Mutating a minibinder against Immunity protein 22

The target is Immunity protein 22, from Bacteroidota.

Target sequence: MDSNYLPKTEIELEHWTSENCFNFNSYSINGNSIYEGFGIDKSGGLYIWYYTERGQKDNLKYFKTENEIIEYAFNQIKSDKWAKTHCIGFSTDINKCTDLKSELQKMNIEFFEDKIPYYGIDKPVYRVFVLGCDIQKTEHLKDKYYTEK

Starting binder sequence: SEEIRRRFYDWLWGGSHDIPRRLARLRRRWAELVARFEAGEATSDELEEAQVIVEFIEANQDYLAEQLGPAVDVNDYFGYDPALGERIARAPLP

A model of the two together, with the target as the first chain:
Amino acid sequence: MDSNYLPKTEIELEHWTSENCFNFNSYSINGNSIYEGFGIDKSGGLYIWYYTERGQKDNLKYFKTENEIIEYAFNQIKSDKWAKTHCIGFSTDINKCTDLKSELQKMNIEFFEDKIPYYGIDKPVYRVFVLGCDIQKTEHLKDKYYTEK
Amino acid sequence: SEEIRRRFYDWLWGGSHDIPRRLARLRRRWAELVARFEAGEATSDELEEAQVIVEFIEANQDYLAEQLGPAVDVNDYFGYDPALGERIARAPLP
């Protein structure tokens, strides 16, 4: 059960995302730059929930007050399971994936995995993810298990 | 062309780890490149990127079907016409 917490301001929302160790790759909630994702903007006396990709913006919803858009953004981010995920394993070598999972099990850290056809079906990449603030305990493992090569 | 291919895959799988969102992003990019190709405005890099997308969609039909689910046709989802894909695959770089 999530808490009854409900932020009312952009600063409150930003603190909540930081405290819960959400990643910053998909949401612009305090003017931070993102390459792709959703954000909050002000224009013409309105608060705008937008989607952006490659410098283009698509305005999705309009709100009259800060409280309204912050509540909306909070619910969007809170329900986005991927917003809490952190990739700490990334390799074409399944043995690295297996070793990383063993280390996480010994640490009693919850994880999940997938396989993507990075350069095609015959060269998959194996990925391992941790959730939320477990990134603080596991980020150092990326040196060994996160190979972008 | 190896750099274009690498940039495409890094773009496709980088950032958010949400597979449905990655695929929606690919769908939008494909639509953009098709529009520029049909208008005769695609740059050499854009045409090469489109050719990589054709290769990816054609080679990964089963994977894409698995990710999109049984109710969704892969080609319909992407707005992908195999005949247009063949035209793009054969097009000379400007």

All structures and effects on binding described here are computed predictions, not measurements.

Problem: How would D10F/W13E change the binder's predicted engagement with the target?

Solution: It greatly weakens predicted engagement. In the starting design, which is the parent sequence for this trial, both residues sit in helix 1. Binder Asp10 hydrogen-bonds to target Tyr118, and binder Trp13 lies against target Ile116, Pro117 and Tyr118. The variant cannot be placed reliably on the target. A carboxylate probably suits this largely nonpolar patch poorly, and phenylalanine cannot make the aspartate's hydrogen bond, but the two effects are not separated.

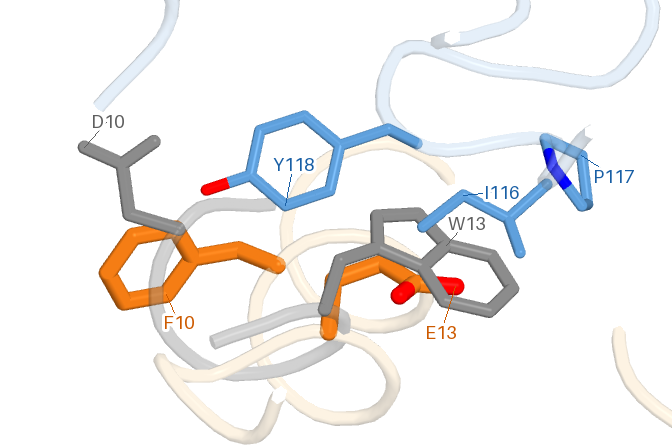
W13E and D10F, with old side chains in gray, new ones in orange, and target Ile116, Pro117 and Tyr118 in blue. Throughout, dashed lines are the polar contacts of just the one model drawn; the text counts only contacts that most of the models share.

Problem: Would the W13S variant be expected to outcompete the parent sequence for the target?

Solution: No, it is predicted to lose by a wide margin. Changing binder Trp13 alone leaves the complex without a dependable arrangement. Serine is small and polar, and presumably cannot cover target Ile116, Pro117 and Tyr118 as the broad indole ring does.

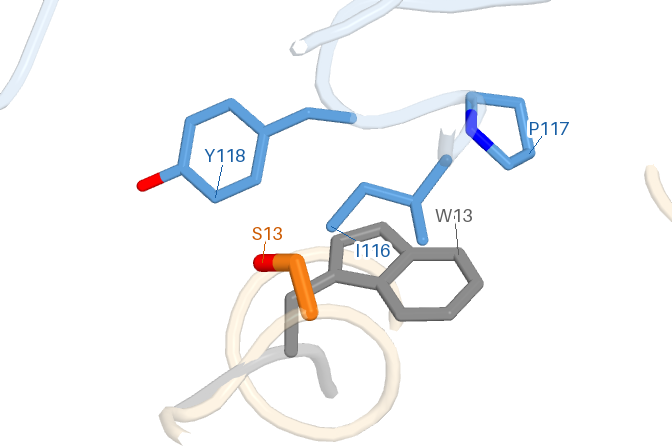
W13S beside target Ile116, Pro117 and Tyr118.

Problem: Does D18G hurt predicted binding?

Solution: No, predicted binding is essentially unchanged, and the parent sequence stays. Asp18, in a binder loop, rests on target Trp82 but lies near the like charge of target Asp80. Glycine removes that charge and only grazes Trp82. Binder Trp11 and Ser16 gain hydrogen bonds to target Glu53 and Asn25 respectively, while binder His17 loses contact with target Trp82 and Phe129, and binder Arg22 loses its salt bridge to target Glu36. The gains and losses may cancel.

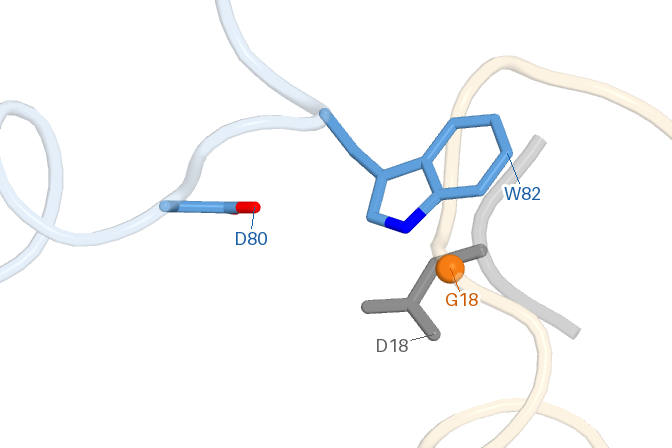
D18G beside target Asp80 and Trp82.

Problem: If I introduce Q51R/Q61R, does predicted binding go down?

Solution: No, predicted binding goes up, and this variant becomes the parent sequence. Both positions are in binder helix 3, and neither touches the target steadily as glutamine or arginine. Elsewhere, binder Arg21 gains a salt bridge to target Asp80. Extra positive charge may suit the site's acidic residues from a distance, but no direct contact explains the gain, and neither mutation can be credited alone.

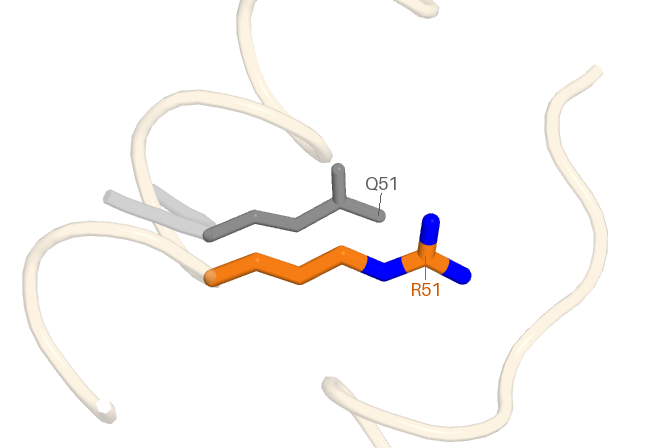
Q51R, with no target residue close enough to be drawn.

Problem: How would H17L change modelled engagement with the target?

Solution: It weakens modelled engagement. His17 in the binder loop nestles against target Trp82, Cys87 and Phe129 and hydrogen-bonds to target Thr85. With leucine, the binder's placement becomes uncertain. The site seems to favor a flat ring that can also hydrogen-bond over a purely hydrophobic side chain.

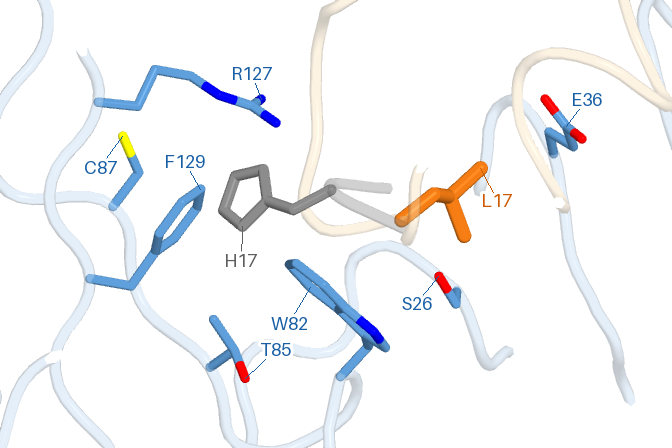
H17L among target residues including Trp82, Thr85, Cys87 and Phe129.

Problem: Would the W13M variant be expected to outcompete the parent sequence?

Solution: No, it is predicted to lose heavily, and no convincing bound arrangement emerges. Methionine keeps binder position 13 hydrophobic, yet fares poorly, as serine does. This suggests that target Ile116, Pro117 and Tyr118 need the size and rigid face of tryptophan as well as its nonpolar character.

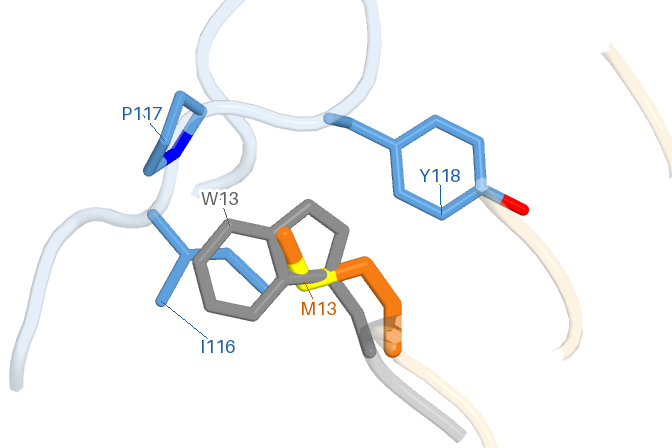
W13M beside target Ile116, Pro117 and Tyr118.

Problem: Does D18L hurt computed binding?

Solution: Yes, it hurts computed binding severely. Leucine at binder position 18 removes the like charge near target Asp80 and might seem a natural partner for target Trp82, but the variant has no well-defined position on the target. Since glycine is tolerated, the likelier trouble is a bulky nonpolar group in this loop, rather than the loss of aspartate.

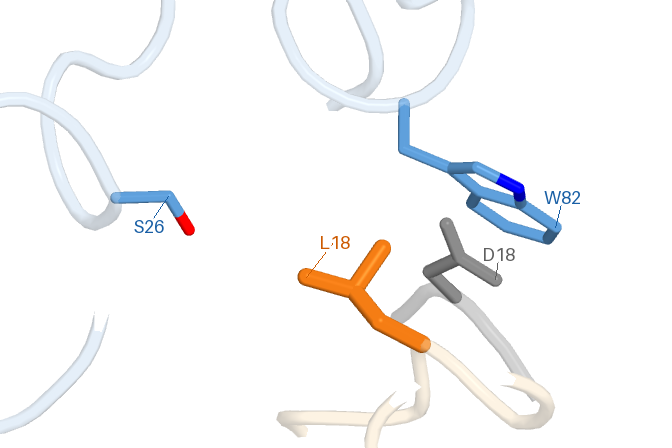
D18L, laid onto the parent sequence's pose, with target Ser26 and Trp82.

Problem: If I introduce D18F/R25E, does predicted binding go down?

Solution: Yes, predicted binding drops sharply, with no trustworthy fit to the target. Binder Arg25, in helix 2, lies against target Glu36 and Glu53 and forms salt bridges with both, so glutamate would probably turn attraction into repulsion. Phenylalanine also puts bulk at binder position 18, by target Trp82. Either mutation could account for the loss.

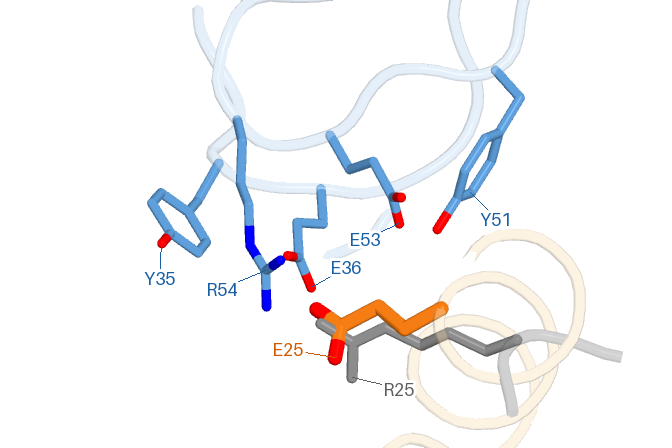
R25E with target Tyr35, Glu36, Tyr51, Glu53 and Arg54.

Problem: How would R29D change predicted engagement?

Solution: It weakens predicted engagement greatly. Binder Arg29, in helix 2, sits close to target Arg54, so reversing its charge might be expected to create a salt bridge. Instead, the binder can no longer be placed with confidence, which the contacts do not explain. Perhaps aspartate is too short to pair well, or is repelled by neighboring target Glu53.

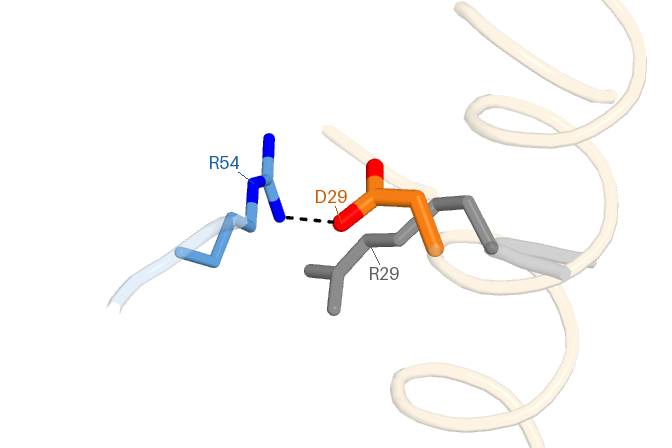
R29D beside target Arg54.

Problem: Would the Y63F variant be expected to outcompete the parent sequence?

Solution: Yes, the prediction is that it would, and Y63F joins Q51R/Q61R in the parent sequence. This binder helix 3 ring rests on target Pro117 with or without its hydroxyl. Binder Ile19 now also meets target Ile116, and binder Arg29 leans against target Arg54. A less polar ring may suit the proline better and let the binder settle more closely.

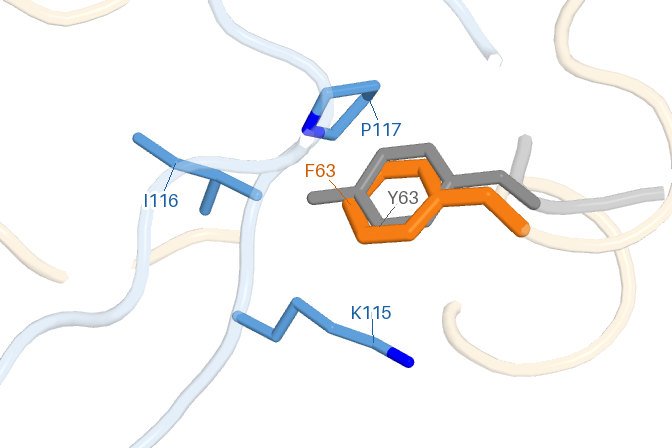
Y63F with target Lys115, Ile116 and Pro117.

Problem: Does R21I hurt modelled binding?

Solution: Yes, modelled binding suffers badly. Binder Arg21, in helix 2, forms a salt bridge with target Asp80, whereas isoleucine makes no lasting contact. Binder Arg25 also stops packing against target Glu53, and target Arg54 changes salt-bridge partner from binder Glu32 to Glu49. Position 21 appears to need length and positive charge to reach the target's acidic groups.

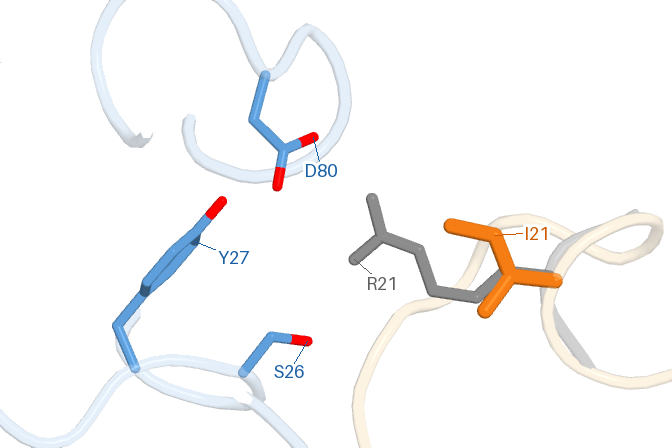
R21I with target Ser26, Tyr27 and Asp80.

Problem: If I introduce Y9V/D18M, does computed binding go down?

Solution: Yes, computed binding falls steeply, although both new residues touch the target. Binder Val9, in helix 1, still meets target Tyr118. Binder Met18 lies against target Ser26 and Trp82 but lacks the hydrogen bond that Asp18 makes to Trp82 in this parent sequence. Binder Arg21 trades its salt bridge with target Asp80 for contact with target Phe38, and binder Arg25 and Arg29 lose their packing against target Glu36 and Arg54 respectively. The smaller residue at 9, the larger one at 18, or both may be responsible.

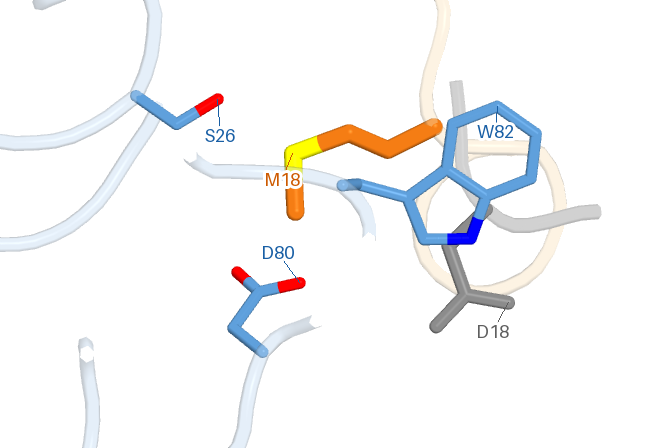
D18M with target Ser26, Asp80 and Trp82.

Problem: How would S16L/I19S change predicted engagement?

Solution: It leaves predicted engagement far weaker and the bound arrangement unresolved. In the parent sequence, binder loop residue Ser16 has a backbone hydrogen bond with target Ser26, and binder Ile19, in helix 2, presses on target Ile116. Leucine may crowd the loop, and serine probably gives up the hydrophobic contact, but this trial cannot tell which matters more.

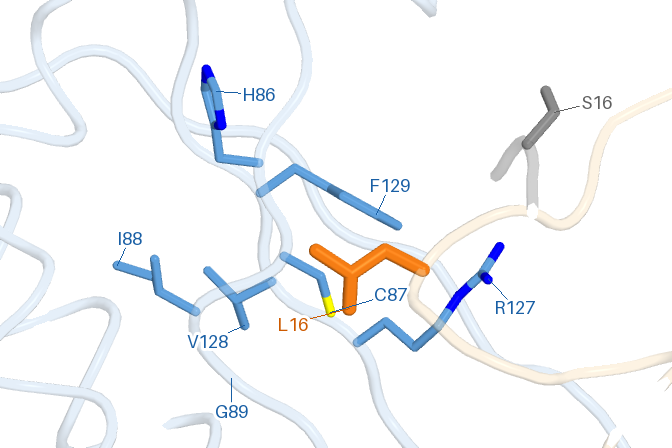
S16L, laid onto the parent sequence's pose, with target residues including His86, Cys87, Arg127 and Phe129.

Problem: Would the D18N variant be expected to outcompete the parent sequence?

Solution: Plausibly not; they are predicted to be evenly matched, so the binder keeps Asp18. Asparagine still rests on target Trp82 and replaces the like-charge pairing with a hydrogen bond to target Asp80, while binder Arg21 gains contact with target Phe38. However, the hydrogen bond to Trp82 disappears, as does the salt bridge between binder Glu32 and target Arg54. Taken with glycine, this suggests that compactness matters more here than charge.

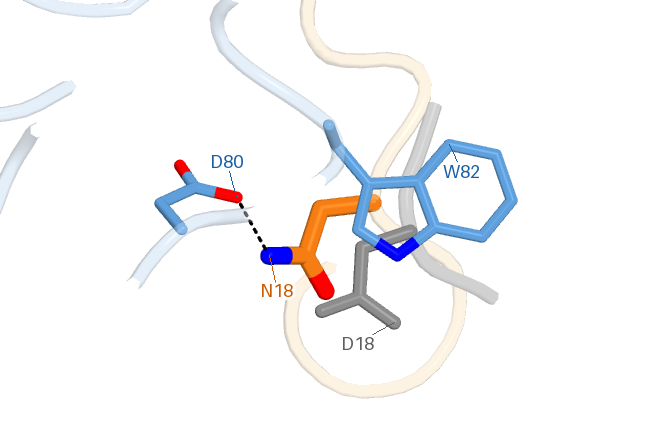
D18N beside target Asp80 and Trp82.

Problem: Does P20K hurt predicted binding?

Solution: No, it helps predicted binding, and the mutation is kept. Neither proline nor lysine at this position in binder helix 2 holds a steady contact with the target. Its neighbor Arg21, however, gains a salt bridge to target Glu36 and lies against target Phe38. The benefit is probably indirect: replacing proline may let the helix adjust, and the added positive charge may complement the acidic site.

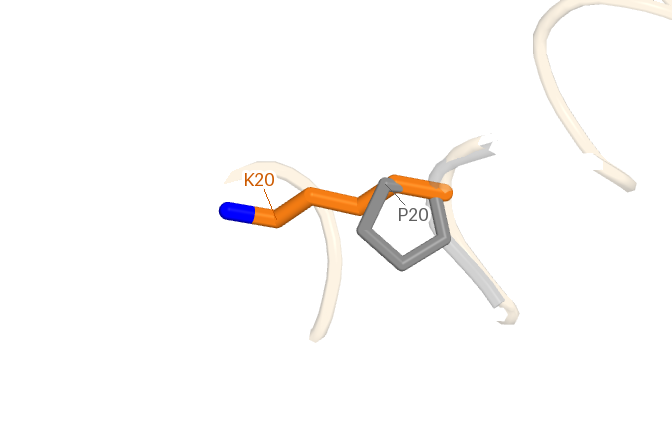
P20K, with no target residue near enough to be drawn.

The best design overall carries P20K/Q51R/Q61R/Y63F. It is predicted to bind far better than the starting design, with a confidently modelled interface.

Final binder sequence: SEEIRRRFYDWLWGGSHDIKRRLARLRRRWAELVARFEAGEATSDELEEARVIVEFIEANRDFLAEQLGPAVDVNDYFGYDPALGERIARAPLP

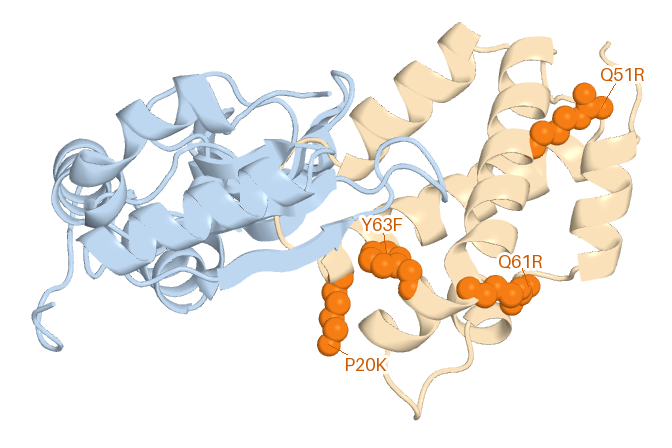
The whole final complex, with the target in pale blue, the binder in pale orange, and side chains that differ from the start as orange spheres.

Against this target, the predictions favor a binder that covers target Ile116, Pro117 and Tyr118 with aromatic and nonpolar side chains. Binder Trp13 is central, supported by Tyr9, Ile19, Phe56 and Phe63, with Asp10 supplying a hydrogen bond. In the binder loop, they favor histidine at 17, against target Trp82, Thr85, Cys87 and Phe129, and a compact aspartate, asparagine or glycine at 18. On binder helix 2, they favor arginines at 21, 22 and 25 facing the acidic surface around target Glu36 and Glu53, though of these only Arg21 is tested alone.

The predictions also favor lysine at binder position 20 and the pair of arginines at 51 and 61, all outside steady contact with the target. They disfavor shrinking binder Trp13, putting aliphatic residues in place of His17 or Arg21, adding nonpolar bulk at 18, and placing negative charge at 29 or, probably, 25.